# Shaping a minibinder against a HicB family antitoxin

The target is a HicB family antitoxin from a type II toxin-antitoxin system of Cytophagales, possibly a single domain of the full protein.

Target sequence: MPNKIGHEAHYNDGKHSVNVKLSLIEFEEDGLFFVYSPALDLTGYGKTHEEARDSYNVAMEEFIKYTTNKKTTAEVLANLGWNVSKKKRISAPSLSELLQSRVYLEEIFTEKQFRKTDEEVNIPSFA

The site spans strands, helices and loops, and mixes aromatic and aliphatic side chains with a few charged ones. A 73-residue minibinder meets it mainly through its third helix.

Starting binder sequence: MKEFFSKLTPSEIEQIIKETPAGGRRDFFTSNSEAYSELIEEVREILAKNTGDFERKAAIQRAIFKVRSKYDQ

Modelled complex:
Amino acid sequence: MPNKIGHEAHYNDGKHSVNVKLSLIEFEEDGLFFVYSPALDLTGYGKTHEEARDSYNVAMEEFIKYTTNKKTTAEVLANLGWNVSKKKRISAPSLSELLQSRVYLEEIFTEKQFRKTDEEVNIPSFA
Amino acid sequence: MKEFFSKLTPSEIEQIIKETPAGGRRDFFTSNSEAYSELIEEVREILAKNTGDFERKAAIQRAIFKVRSKYDQ
């Protein structure tokens, strides 16, 4: 039974959520490890890859918690360059759009040894 | 280093905050001047530490979330 405890949307109040797959950029600087989400403009870091990912996960949980609690998810995503329809259809910005709007992304791609991975994010019902 | 930091205006620090990865959470501060003032001072302290560029960005992100959480009750 494929169930990553398939009801893991604990900060999802159970209705009208959307799963999206987003890229994470992993890189190192000065002996520290970083995990950056270009679509959400969120960063975590630590002394190991695992710590950096945990730090990022905390930032992601806080992002979801506050936008859900304040009912600002659509506004925040739109400010981050997402397409957000009145029917709560969403899509992340393109790579081209992200390169123009995320101050650090070109720097990471051109100056860092980076690795791209993916994460699935459940975005709860929003207004 | 401290000398450079002491010359930054609130507006220059605000630009640094605006450019910091923070998940778009900076809007709260336009309506809460006490929180804004506290964030400015925390960022000033972070900038004084002479850390690597991305460590500084991540610390500023954390300060944004912390100060917002403190005042957004």
């Amino acid at each position: 039974m494929p169930n990553k405890i398939g009801h893991e949307a604990h900060y999802n109040d159970g209705k009208h959520s959307v799963n999206v797959k987003l890229s994470l950029i992993e890189f190192e600087e000065d002996g520290l490890f970083f995990v950056y989400s270009p679509a959400l403009d969120l960063t975590g870091y630590g002394k190991t890859h695992e710590e950096a990912r945990d730090s990022y996960n905390v930032a992601m949980e806080e992002f979801i918690k506050y936008t859900t609690n304040k009912k600002t998810t659509a506004e925040v995503l739109a400010n981050l360059g997402w397409n957000v329809s009145k029917k709560k259809r969403i899509s992340a910005p393109s790579l081209s759009e992200l390169l123009q709007s995320r101050v650090y992304l070109e720097e990471i791609f051109t100056e860092k040894q980076f690795r791209k991975t993916d994460e699935e994010v459940n975005i709860p019902s929003f207004a | 280093m401290k000398e450079f930091f002491s010359k930054l205006t609130p507006s220059e620090i605000e630009q640094i905050i605006k450019e910091t990865p923070a998940g778009g959470r900076r809007d709260f501060f336009t309506s809460n001047s006490e929180a804004y003032s506290e964030l400015i001072e925390e960022v000033r302290e972070i900038l004084a530490k002479n850390t690597g560029d991305f460590e500084r960005k991540a610390a500023i992100q954390r300060a944004i979330f912390k100060v917002r959480s403190k005042y957004d009750q």

The structures here are modelled rather than measured, so every effect on binding is a prediction. Each mutant is made from the running best and compared with it, and its edits carry forward only if it does better.

## 1. F54H

Will F54H let the binder engage the target more strongly?

Prediction: No, less strongly. Binder F54, in helix 3, nestles among target F27, E29, F34, Y104, E107, I108 and K112, and its backbone hydrogen bonds to E29. With histidine, the binder has no reliable placement. A smaller, more polar ring probably suits this largely hydrophobic pocket less well.

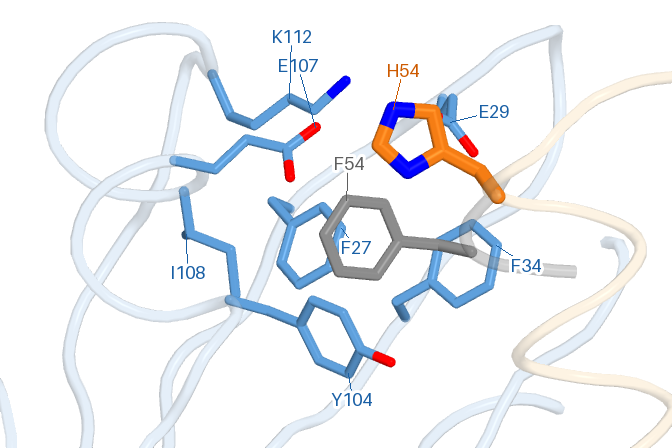
F54H overlaid on the earlier pose, with the old side chain gray, the new one orange, and target F27, E29, F34, Y104, E107, I108 and K112 blue. Only one of the repeated predictions is pictured each time, with dashes for its possible hydrogen bonds; some don't hold up in repeat predictions, and the text doesn't count them.

## 2. Q61A

Is Q61A likely to improve, impair or maintain binding?

Prediction: Likely impairs. Binder Q61, in helix 3, rests against target L42 and hydrogen bonds to the backbone of target T43. Alanine has neither the reach nor the amide for this, which may be why the mutant's position is uncertain.

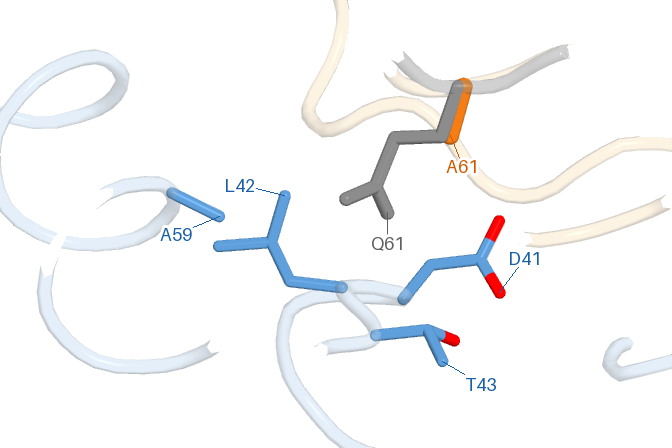
Q61A overlaid on the earlier pose, with target D41, L42, T43 and A59.

## 3. K57E

Does K57E favour binding or disfavour it?

Prediction: Disfavours it, heavily. Binder K57, in helix 3, lies against target Y104, whereas the glutamate mutant finds no convincing fit. Lysine's long chain and positive tip suit an aromatic neighbour. A shorter, negative side chain plausibly fits worse and may be repelled by the site's acidic residues.

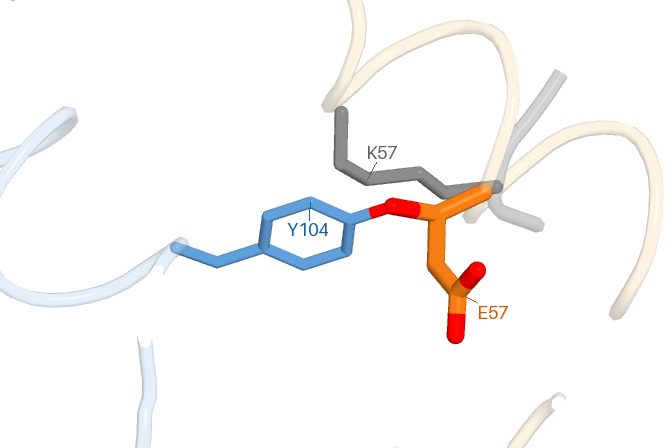
K57E beside target Y104.

## 4. A58L

Will A58L give the binder a stronger hold on the target?

Prediction: No, a far weaker one. Binder A58, in helix 3, sets its methyl group against the target strand residues T43 and Y45. No dependable pose emerges with leucine, suggesting that the helix lies too close to the strand to admit the extra bulk.

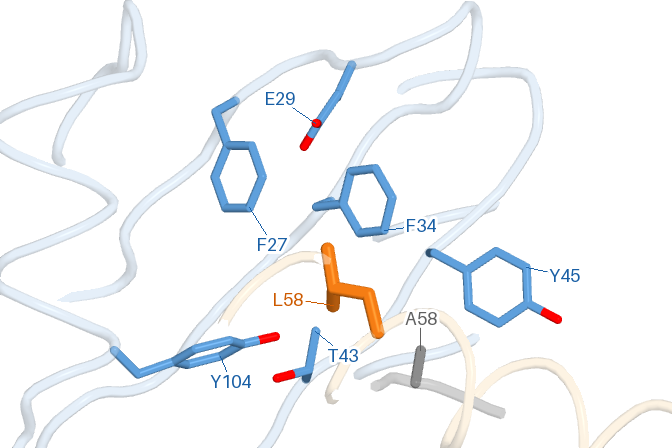
A58L among target F27, E29, F34, T43, Y45 and Y104.

## 5. E55D and A59L

Should E55D with A59L improve, impair or maintain binding?

Prediction: Likely impairs, severely. In binder helix 3, E55 touches target L32, F34 and Y45, while binder A59 only grazes that tyrosine. The mutant cannot be placed with confidence. Aspartate may be too short or leucine too bulky, but their effects cannot be separated.

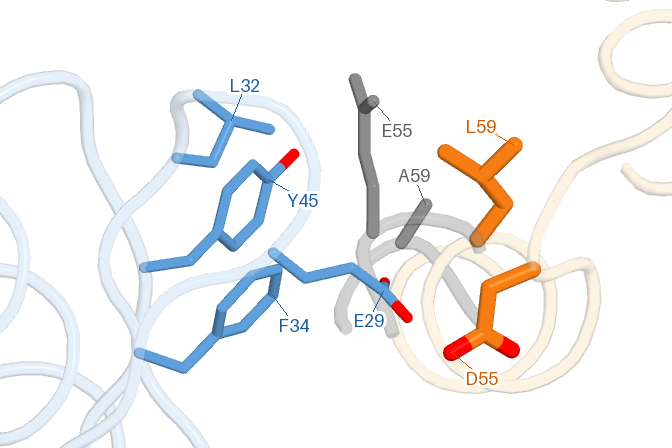
E55D and A59L overlaid on the earlier pose, with target E29, L32, F34 and Y45.

## 6. D72E

Does D72E work for binding or against it?

Prediction: Against it. Binder D72, in the loop after helix 3, forms a salt bridge with target K70. Glutamate keeps the charge, yet the binder's placement becomes doubtful. The side chain's length may therefore matter as well as its charge.

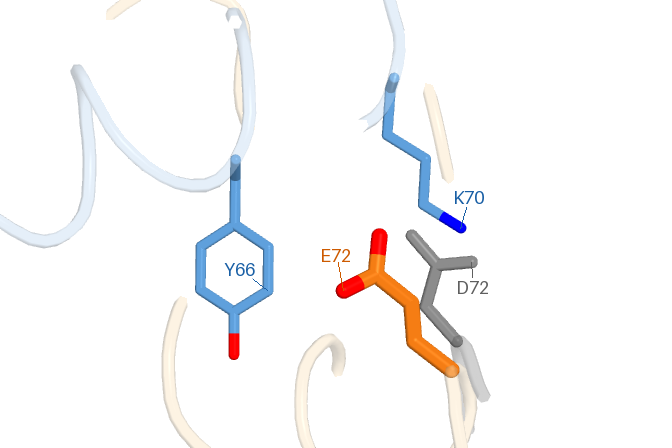
D72E overlaid on the earlier pose, with target Y66 and K70.

## 7. G24V and S69V

Will G24V and S69V together let the binder engage more strongly?

Prediction: No, less strongly. Neither binder G24, in a loop, nor binder S69, in helix 3, touches the target consistently, and the mutant lacks a trustworthy pose, so contacts do not explain the loss. Branched valine could strain a glycine loop or sit poorly in a helix. The starting design remains the running best.

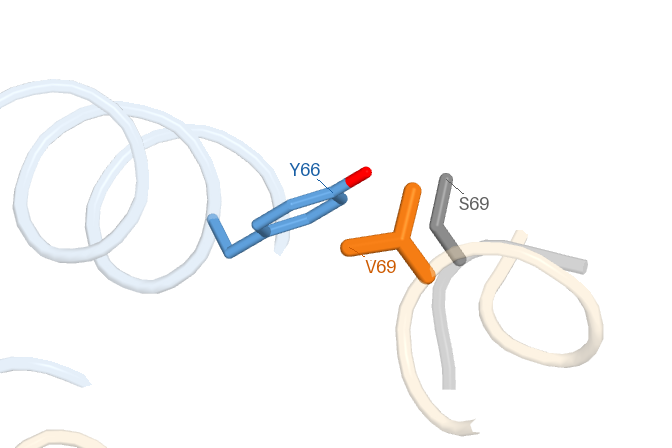
S69V overlaid on the earlier pose, with target Y66.

## 8. F65M

Is F65M expected to improve, impair or maintain binding?

Prediction: Likely improves. Binder F65, in helix 3, contacts target L42 and A59. Methionine keeps these partners and also reaches target E62 and F63, perhaps because a flexible chain follows the surface better than a rigid ring. Elsewhere, the like charges of binder D53 and target E107 are no longer close. F65M carries forward.

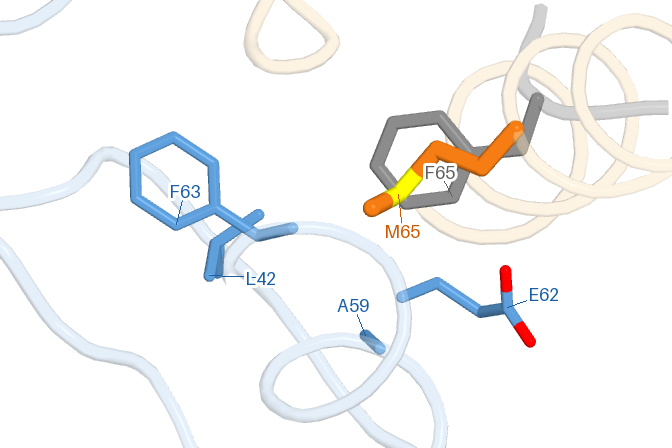
F65M with target L42, A59, E62 and F63.

## 9. D53P

Does D53P favour binding or disfavour it?

Prediction: Favours it. Binder D53 leans on target Y104, while proline only brushes target E29 and Y104, so added packing is an unlikely explanation. Proline may steady this early part of helix 3, and it removes a negative charge near acidic target residues. D53P joins F65M in the running best.

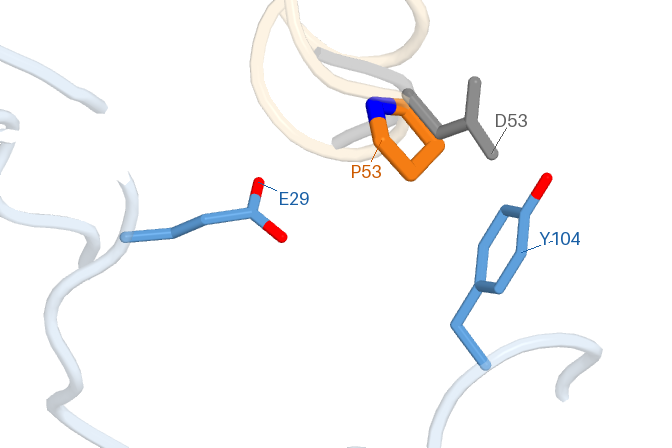
D53P with target E29 and Y104.

## 10. R68K

Will R68K let the binder grip the target more strongly?

Prediction: No, far less strongly. Binder R68, in helix 3, lies against target Y66, and so does lysine. Elsewhere, binder M65 loses target L42 and binder D72 loses target Y66. Even a conservative edit can shift neighbouring contacts, though these shifts need not be the cause of the drop.

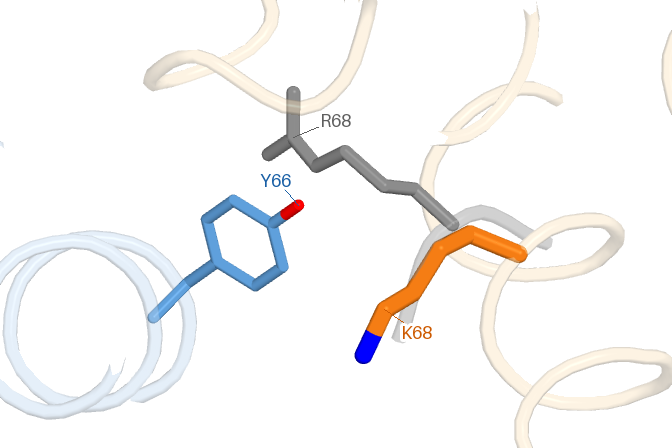
R68K beside target Y66.

## 11. R68V

Is R68V likely to improve, impair or maintain binding?

Prediction: Likely maintains. Valine keeps the contact with target Y66. Binder R25 gains a hydrogen bond to the backbone of target E62 and binder R62 meets target Y45, while binder M65 parts from target L42, E62 and F63. Gains may offset losses. Positive charge seems unnecessary here, and losing L42 cannot alone explain lysine's result, since it happens with valine too. The running best keeps R68.

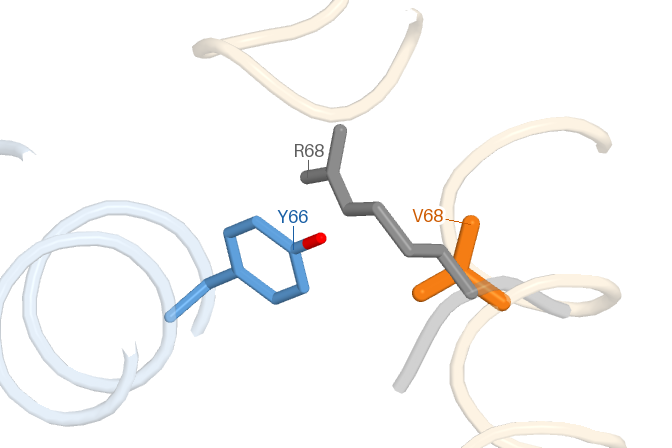
R68V beside target Y66.

## 12. F54G

Does F54G help binding or hinder it?

Prediction: Hinders it, greatly. Glycine removes the binder ring that fills the pocket around target F27, F34, Y104 and I108, and no credible pose remains. Together with the histidine mutant, this suggests that the pocket needs a large hydrophobic side chain. Glycine may also loosen helix 3.

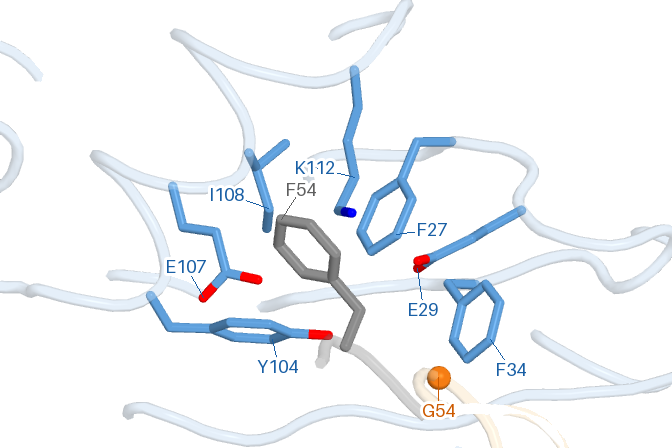
F54G among target F27, E29, F34, Y104, E107, I108 and K112.

## 13. A59E

Will A59E let the binder engage the target more strongly?

Prediction: No, less strongly. In the running best, binder A59 touches target Y45, and glutamate does the same, so contacts leave the loss unexplained. Another negative charge, one helical turn from binder E55, may be unwelcome. The edit is dropped.

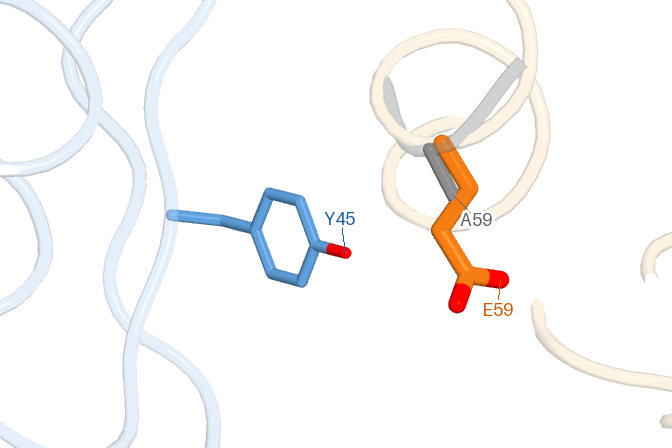
A59E beside target Y45.

## 14. F28D

Should F28D improve, impair or maintain binding?

Prediction: Likely improves. Binder position 28 lies in a loop and has no lasting target contact as either residue. Nearby, the backbone of binder G24 gains a hydrogen bond to target N79, binder R25 settles against target V76, and binder P21 leaves target D41. Binder Q61 exchanges a hydrogen bond to the backbone of target D41 for one to its side chain, and loses touch with target L42.

The benefit appears indirect, perhaps because replacing a hydrophobic ring with a small charged group rearranges the loop. F28D carries forward.

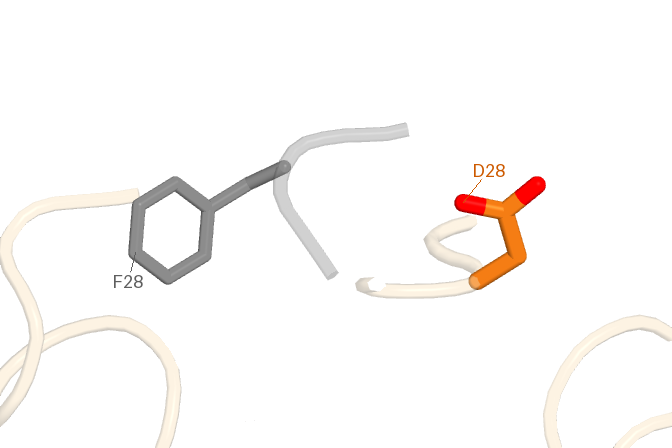
F28D with the old binder overlaid on the new pose and no target residue near enough to draw.

## 15. F54W and A59K

Do F54W and A59K together favour binding or disfavour it?

Prediction: They favour it. Binder W54 retains target F27, E29, F34, Y104 and I108, trades E107 and K112 for Y36 and T43, and makes a backbone hydrogen bond to E29. Binder K59 rests on target Y45, which alanine only skims in the running best.

Elsewhere, the backbone of binder E55 bonds to target E29, and binder K57 bonds to the backbone of target V103. Binder E55 gives up target F34 and Y45, and binder R62 gives up target A59. The larger ring may fill the pocket better, and lysine may suit the tyrosine, but neither edit is tested alone. Both carry forward.

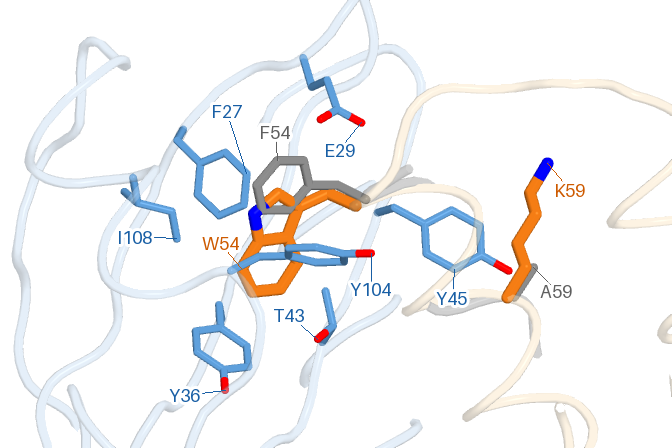
F54W and A59K with target F27, E29, Y36, T43, Y45, Y104 and I108.

## 16. Q61L

Will Q61L let the binder hold the target more strongly?

Prediction: No, far less strongly. Binder Q61 hydrogen bonds to target D41, whereas leucine lies against target L42. Binder P21, A58 and M65 gain contacts with target L80, F34 and A59, respectively, but binder G24, R25 and K57 lose their links to target N79, V76 and V103. Since alanine also does worse, this position probably needs a side chain that can hydrogen bond. Q61 stays.

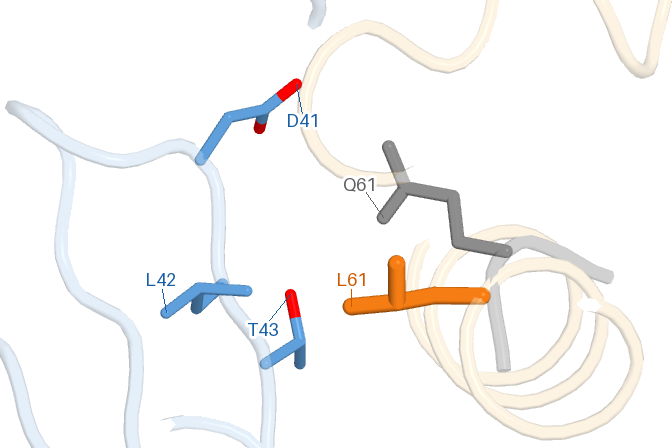
Q61L with target D41, L42 and T43.

## Which design comes out best?

The best design carries F28D, D53P, F54W, A59K and F65M. It is predicted to bind far better than the start, and its interface is modelled with confidence.

Final binder sequence: MKEFFSKLTPSEIEQIIKETPAGGRRDDFTSNSEAYSELIEEVREILAKNTGPWERKAKIQRAIMKVRSKYDQ

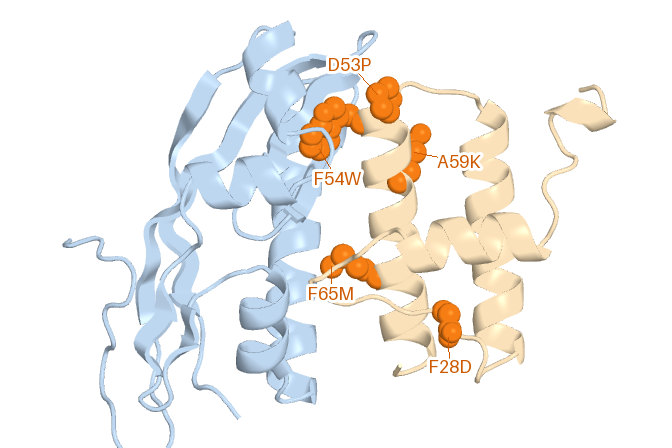
The whole final complex, with the target pale blue, the binder pale orange, and side chains that differ from the start as orange spheres.

## What does this target want from a binder?

The predictions favour a helix anchored by a large aromatic residue at binder position 54, in the pocket around target F27, F34, Y104 and I108. Tryptophan does best there, though it is tried only together with binder K59. Along the same helix, they favour lysine at 57, which in the final model meets target D41, V103 and Y104, and a small residue at 58 against target T43 and Y45. Binder position 61 suits a hydrogen-bonding glutamine near target D41, and 65 a flexible methionine against target L42 and F63.

Around this core, they favour binder proline at 53, aspartate at 28, and aspartate at 72 opposite target K70. Binder position 68 accepts arginine or valine beside target Y66, but lysine fares badly.

They argue against shrinking the binder's anchor at 54, crowding 58, placing negative charge at 57 or 59, lengthening the acid at 72, or replacing the amide at 61 with a nonpolar group.